# Substitutions in a minibinder for a bacteriocin immunity protein

The target is a bacteriocin immunity protein from Secundilactobacillus kimchicus, or possibly one domain of it. Its binding site runs along a helix near the N-terminus and extends to later helices and nearby loops.

Target sequence: MEVTKEQLNQLVDKAVEEKLSAMVDKPKRPREWTKLSQEIENHLSHFGNPDAYQLKNSINTILRIKLHVRNVYQINSSNINEARKIVQGLLNTI

Starting minibinder, 94 residues: SEAEMEKAITEEVRSLAARYGKISALKAFRTVIKDMINKGQLTARTVMLLVMIVLDTIDALEAEGEDDGDSEEGVKKAAKELEVKVKEVVKANN

In silico complex, binder last:
């Protein structure tokens, strides 16, 4: 079936906008994680991008593994104190 | 092959997201693929395949807890690198 350039552009726009909206419209990000995440980013900002992003993602991965969660959005009031301990240890080494 | 395209594009998107941010990488993809559609450089099948690969990769990064990163600079840098890779992979798959 022939698809026009306009139809393909609309498909791409719809698919990407739906994904972007789903990421932006996550109002259930735990406040504890949002605050911790911002503190990590602020500490890493002097490295500049892309190094700062790469370090942030590495910290996120370590957090998931050590806290036994599948997603950093599972960092909340029940485990935030442990998360902060892990983060402090990591930030002291870099 | 389509399997090789999937592997190559997945690895590139993961690299861009780690360096420039997840949202920056997704926005960069939109820019690159729409430009290539408008220039007649992609078949409808290839567009649909690339959209699926990139969205699946973003979903995986969401599950891994990678933070959203979004910056105009990141989008621009990611788009430049992604365009090179997509053109390379599409040419090899033809």
């Amino acid at each position: 079936m022939e698809v026009t350039k306009e139809q393909l552009n609309q498909l791409v726009d719809k698919a990407v906008e739906e994904k972007l909206s789903a990421m932006v419209d996550k109002p259930k990000r735990p406040r504890e994680w949002t605050k911790l995440s911002q503190e990590i980013e602020n500490h890493l900002s002097h490295f500049g991008n892309p190094d700062a992003y790469q370090l942030k993602n590495s910290i996120n991965t370590i957090l998931r593994i050590k806290l036994h969660v599948r997603n950093v959005y599972q960092i909340n009031s029940s485990n935030i104190n442990e998360a902060r301990k892990i983060v402090q240890g990591l930030l002291n080494t870099i | 092959s389509e399997a090789e395209m999937e592997k190559a594009i997945t690895e590139e998107v993961r690299s861009l997201a780690a360096r420039y941010g997840k949202i920056s990488a997704l926005k960069a993809f939109r820019t690159v693929i729409k430009d290539m559609i408008n220039k007649g450089q992609l078949t409808a099948r290839t567009v649909m395949l690339l959209v699926m690969i990139v969205l699946d990769t973003i979903d995986a990064l969401e599950a891994e807890g990678e933070d959203d990163g979004d910056s105009e600079e990141g989008v621009k840098k990611a788009a430049k690198e992604l365009e090179v890779k997509v053109k390379e992979v599409v040419k090899a798959n033809n």

All structures and binding effects described here are computed, not measured.

Initially, binder helices 2 and 3 lie against the target's N-terminal helix. Substitutions always refer to the binder. Each mutant is built from and compared with the incumbent, the best design so far, and its substitutions are kept only if it takes that place.

## 1. E66Q+D67R

Would E66Q+D67R hurt how this binder sticks to the target?

No, it is predicted to help, and this mutant becomes the incumbent. In the loop after helix 3, binder D67 sits near the like-charged target E41, whereas arginine rests against target Y53. Position 66 remains peripheral. Binder E62 also trades target M23 and K26 for a salt bridge to R29 and a hydrogen bond and packing with Y73. Relief of repulsion plausibly helps, but neither substitution is isolated.

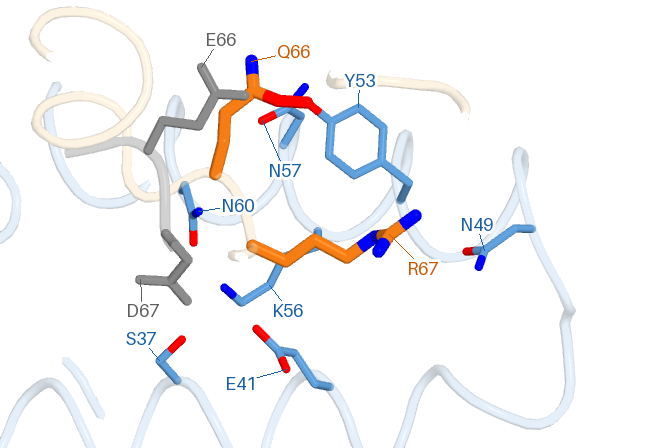
E66Q+D67R near target E41, Y53, N57 and N60, with old side chains gray, new ones orange and target residues blue. Here and below, any dashes link polar atoms that lie close in one sampled model; a bond that most other predictions lack is treated as absent in the text.

## 2. G65V

How does predicted affinity change with G65V?

It falls sharply. The backbone of binder G65, in the same loop, hydrogen-bonds to target K56 and N60. Valine loses these bonds and only grazes target R29, while the binder shifts position. Glycine can adopt backbone angles that a branched residue resists, which may be what this loop needs.

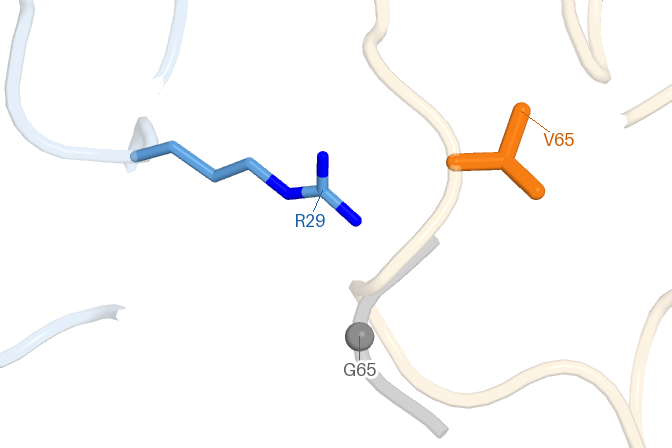
G65V beside target R29, with the old binder overlaid on the new pose.

## 3. D59N

What is the likely consequence of D59N for target engagement?

Probably weaker engagement. On helix 3, binder D59 forms a salt bridge with target K19. Asparagine has nearly the same shape and still hydrogen-bonds to that lysine, so the missing negative charge is the likeliest cause.

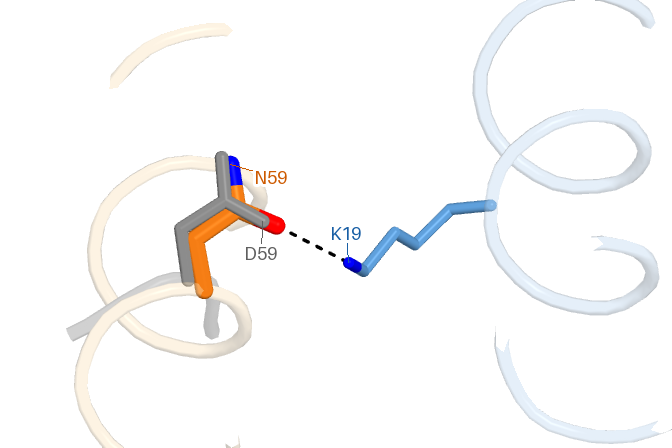
D59N beside target K19.

## 4. K34D+V51F

Is the K34D+V51F mutant expected to be a stronger binder?

No, it is modelled as weaker. Binder K34, on helix 2, lies across target N9 and V12 and pairs with D13. Aspartate hydrogen-bonds to N9 but faces D13 with a like charge. On helix 3, phenylalanine at 51 contacts target A15 where valine meets L11. Charge reversal is a natural suspect, though the larger ring may share the blame.

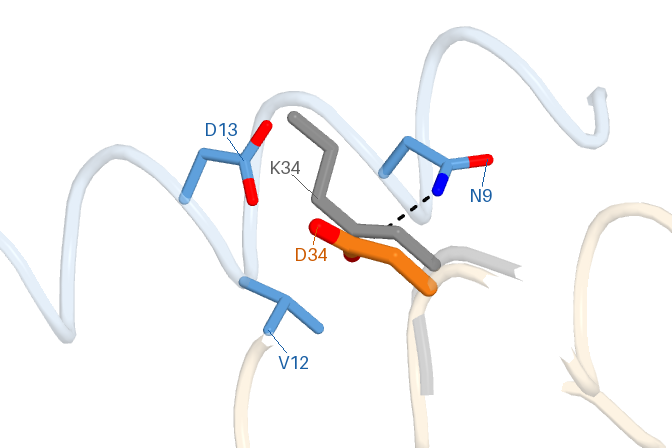
K34D near target N9, V12 and D13.

## 5. F29V

Is F29V predicted to be the better binder here?

No, it is predicted to be comparable, so the incumbent stays. Binder F29, on helix 2, only brushes target V16, and valine makes no lasting contact. The ring apparently contributes little to the interface.

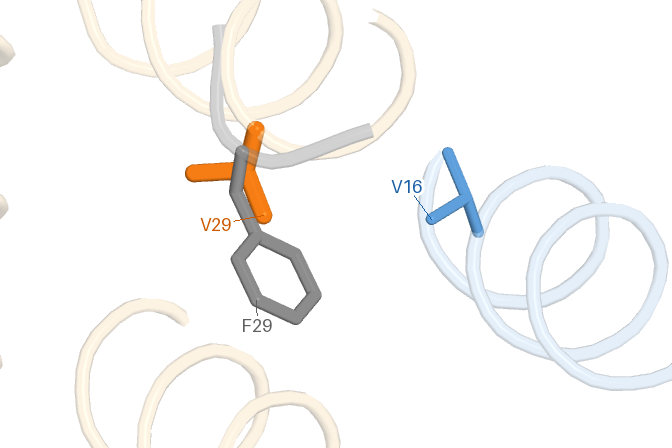
F29V near target V16.

## 6. N38K+G65N

Would N38K+G65N hurt the binder's hold on the target?

Yes, it is predicted to hurt badly. Binder N38, on helix 2, has hydrogen bonds with target K5 and N9, which lysine hardly reaches. Asparagine at 65 keeps the backbone bond to target N60 and meets V72, but loses the bond to K56. Hydrogen bonds vanish at both ends of the site, and either loss could matter.

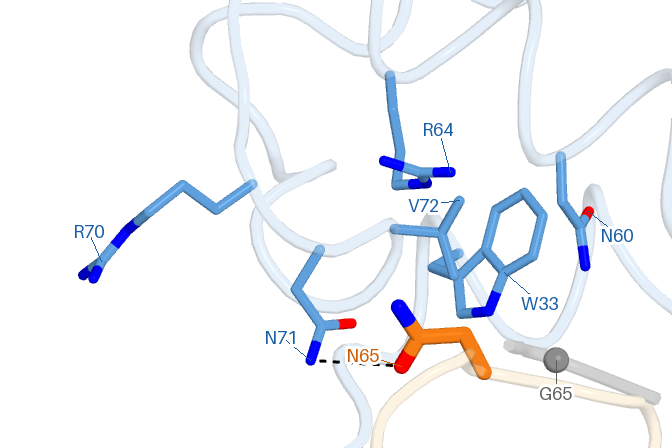
G65N near target N60, R64, N71 and V72.

## 7. K27W

What happens to predicted affinity with K27W?

It drops steeply. Both lysine and tryptophan at this helix 2 position lean on target L20, so the local contact does not explain the result. Farther away, binder E62 loses its hold on target R29 and Y73, suggesting that the bulky ring disturbs how the binder sits.

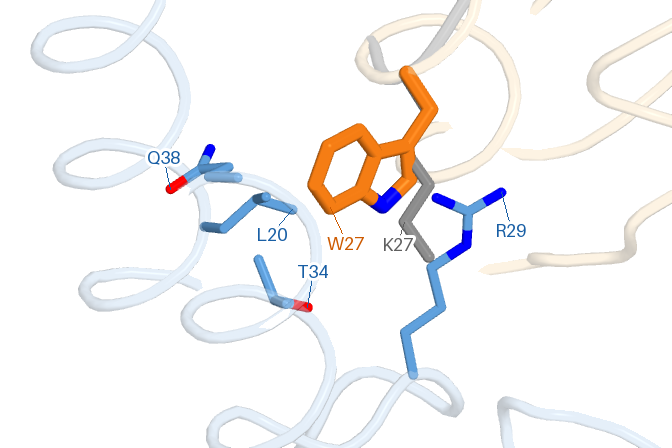
K27W near target L20, R29, T34 and Q38, with the old binder overlaid on the new pose.

## 8. G65L

What is G65L likely to do to target engagement?

Engagement is probably much weaker. Leucine gives up the loop's backbone bonds to target K56 and N60 for a glancing contact with Y53. Valine, asparagine and leucine differ in shape and polarity, yet each costs the bond to K56. This suggests that the position needs glycine's flexibility or its lack of a side chain.

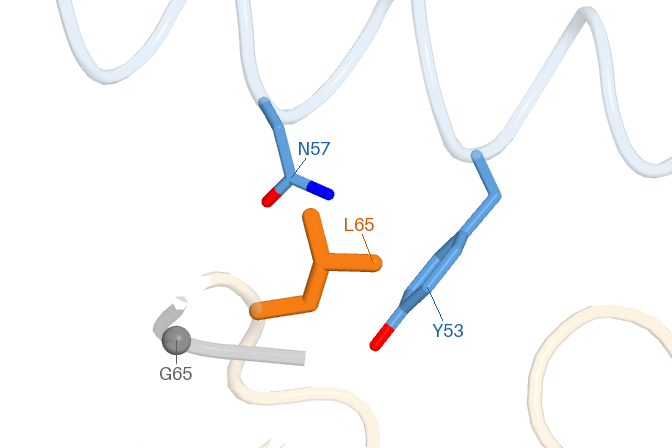
G65L near target Y53 and N57, with the old binder overlaid on the new pose.

## 9. L26Q+R30V

Should the L26Q+R30V mutant bind more strongly?

No, it is predicted to be far weaker. In the incumbent, binder L26 nestles among target V16, K19 and L20, and binder R30 also covers V16. The mutant cannot be placed reliably, so its contacts are unknown. Making one helix 2 residue polar and shortening the other may leave this hydrophobic patch poorly covered.

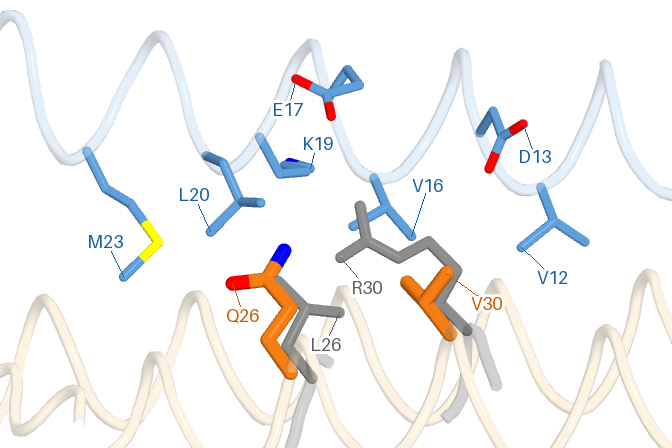
L26Q+R30V near target V16, E17, K19 and L20.

## 10. E62P

Is the E62P mutant predicted to outperform the incumbent?

No, it is predicted to be much worse. Binder E62 ties helix 3 to target R29 and Y73. Proline holds neither, and the binder moves. Besides removing the charge, proline lacks the backbone NH that a helix uses for hydrogen bonding, so distortion may add to the loss.

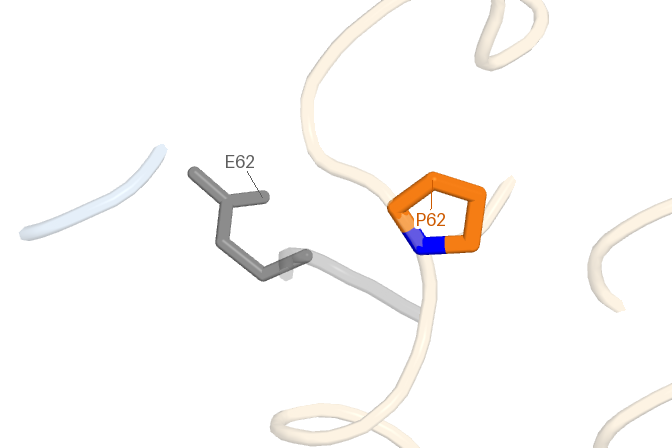
E62P, with the old binder overlaid on the new pose and no target residue near enough to draw.

## 11. L26H

Would L26H hurt how the binder sticks?

Yes, it is predicted to hurt. Histidine retains leucine's contacts with target V16, K19 and L20 and even reaches M23, although binder I33 loses target V12. Touching more residues need not mean fitting better: a polar ring probably suits this greasy surface less well than leucine does.

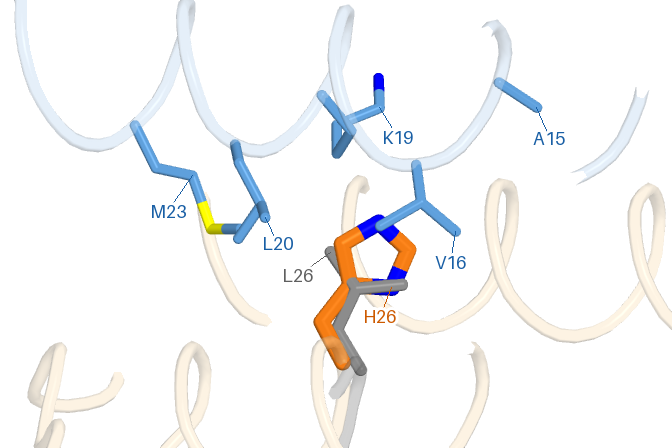
L26H among target V16, K19, L20 and M23.

## 12. K27A+E64A

How does predicted affinity respond to K27A+E64A?

It falls a long way, and the mutant's placement is too uncertain to interpret. In the incumbent, binder K27 covers target L20, while binder E64, at the end of helix 3, lies along target R64 and has backbone hydrogen bonds with it and N60. Alanine probably offers too little surface at one or both positions.

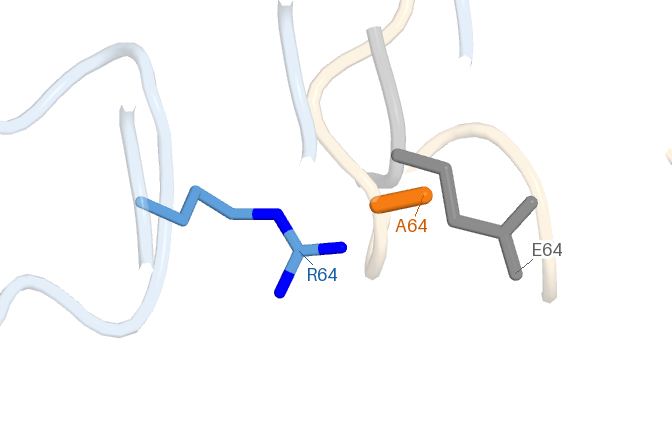
E64A beside target R64.

## 13. A18E

What consequence is expected from A18E for target engagement?

Probably stronger engagement, and A18E joins E66Q+D67R in the incumbent. On helix 1, binder A18 scarcely reaches target Y53, whereas the longer glutamate settles against target Q54. No salt bridge appears, so the benefit may come from added contact with a polar neighbor at the edge of the site.

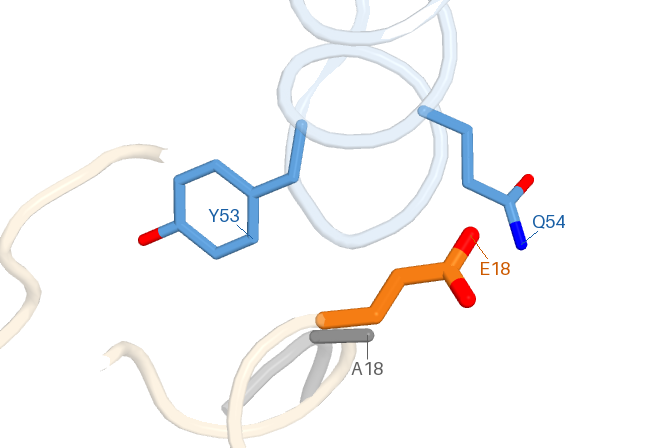
A18E near target Y53 and Q54.

## 14. Q66F+R67E

Is the Q66F+R67E mutant modelled as a stronger binder?

No, it is predicted to be weaker. Phenylalanine at 66 makes firmer contact with target N57. Glutamate at 67 touches target Y53 and K56, but loses the hydrogen bond that arginine now makes to Y53 and puts a negative charge back beside target E41. Repulsion would fit the first mutant's result, although position 66 changes both times.

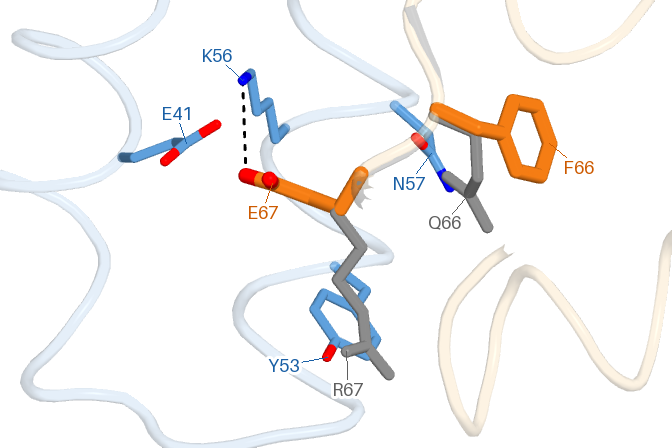
Q66F+R67E near target E41, Y53, K56 and N57.

## 15. A63E

Is A63E predicted to give the better binder?

No, it is predicted to be far worse. Binder A63, on helix 3, tucks against target N71 and shares a backbone-to-backbone hydrogen bond with V72. Glutamate gains a salt bridge to target R70 and a backbone bond with N71, but forfeits the V72 bond. The close approach that alanine allows seems worth more than the new charge pair.

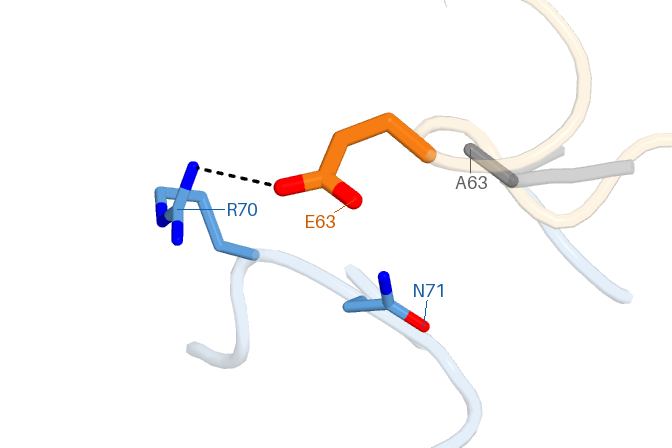
A63E near target R70 and N71.

## 16. E62M+E64L

Would E62M+E64L hurt the binder's grip?

Yes, severely, according to the prediction. Methionine at 62 abandons target R29 and Y73 for A22 and M23. Leucine at 64 only skims target R64 and V72, without the backbone bond to R64. Hydrophobic side chains appear poorly matched to this arginine-rich region, though the two effects cannot be separated.

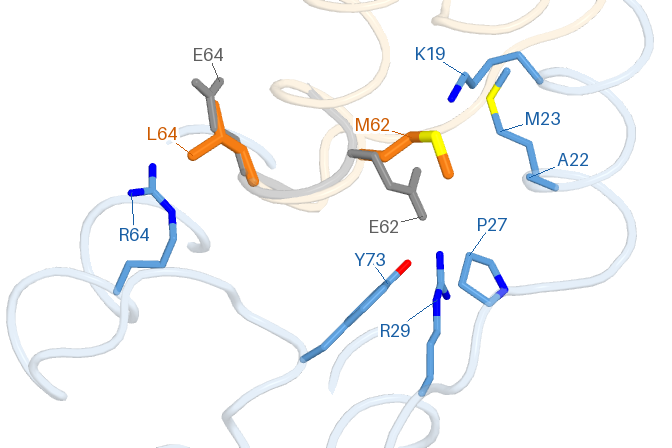
E62M+E64L near target A22, M23, R29, R64 and Y73.

## 17. R67S

What change in predicted affinity results from R67S?

It rises substantially, and this mutant becomes the incumbent. Serine stays against target Y53 but hydrogen-bonds to target E41, where arginine bonds to Y53. A small neutral donor seems ideal here: it avoids the repulsion expected of aspartate or glutamate, and engages E41, which the long arginine does not despite its opposite charge.

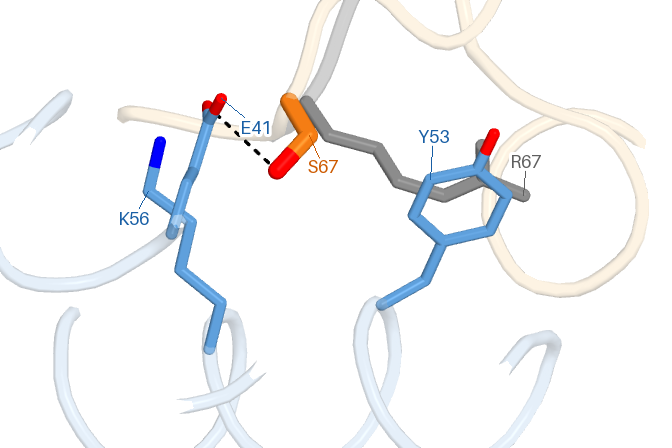
R67S near target E41, Y53 and K56.

## 18. G21L+I58Q

What is the probable effect of G21L+I58Q on target engagement?

Probably far weaker engagement, with no trustworthy placement for the mutant. In the incumbent, binder G21 lies in the turn before helix 2, just within reach of target Y53, and binder I58, on helix 3, presses against target K19 and M23. Leucine may strain the turn, or glutamine may spoil the nonpolar packing.

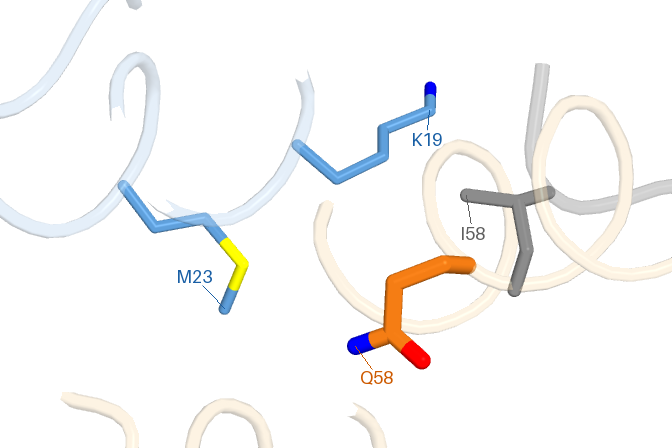
I58Q near target K19 and M23.

## 19. L55I

Is the L55I mutant expected to bind more strongly?

No, it is predicted to bind about as well, and leucine stays. Both isomers contact target A15 and K19 from helix 3, suggesting that this position tolerates a change in branching when size and hydrophobicity are preserved.

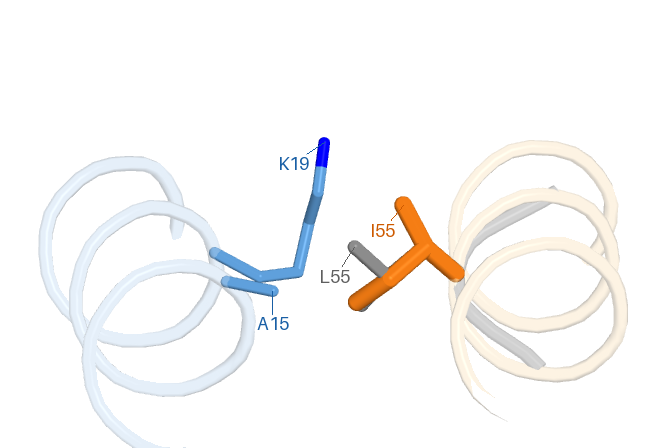
L55I beside target A15 and K19.

## What the target wants from a binder

The best design carries A18E+E66Q+D67S. It is predicted to bind far better than the start, with a confidently modelled interface.

Final sequence: SEAEMEKAITEEVRSLAERYGKISALKAFRTVIKDMINKGQLTARTVMLLVMIVLDTIDALEAEGQSDGDSEEGVKKAAKELEVKVKEVVKANN

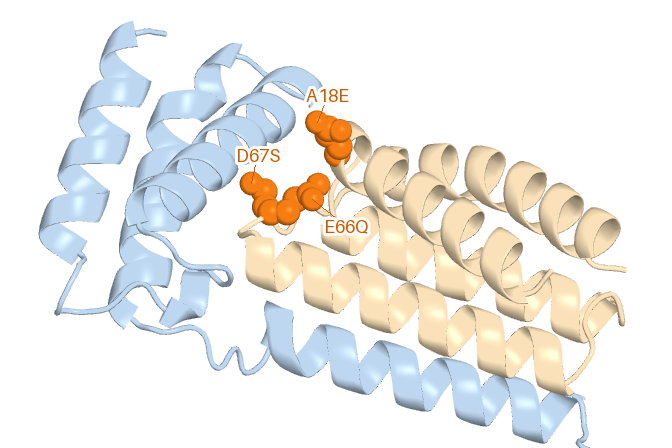
The whole final complex, with the target pale blue, the binder pale orange and side chains that differ from the start as orange spheres.

The predictions favor nonpolar cover along the target's N-terminal helix, from L8 to M23. Binder I23, L26, I33, I37, A44, V47, M48, V51, L55 and I58 supply it, though most are never varied. Leucine is preferred to histidine at 26, while 55 accepts isoleucine and the peripheral 29 accepts valine.

Around this strip, the models pair binder R30 with target E17, binder K34 with target D13, and binder D59 with target K19, while binder N38 hydrogen-bonds to target N9. At the other end of the site, they favor glutamate at 62 for target R29 and Y73, glutamate at 64 beside target R64, and small residues that let the backbone make hydrogen bonds: alanine at 63 and glycine at 65. Serine at 67 suits target E41, and glutamate at 18 adds contact with target Q54.

The predictions argue against acids facing target D13 or E41, although that evidence comes from paired substitutions. They also disfavor tryptophan at 27, proline at 62, a neutral amide at 59, and larger side chains at 63 or 65, even when these offer a new contact.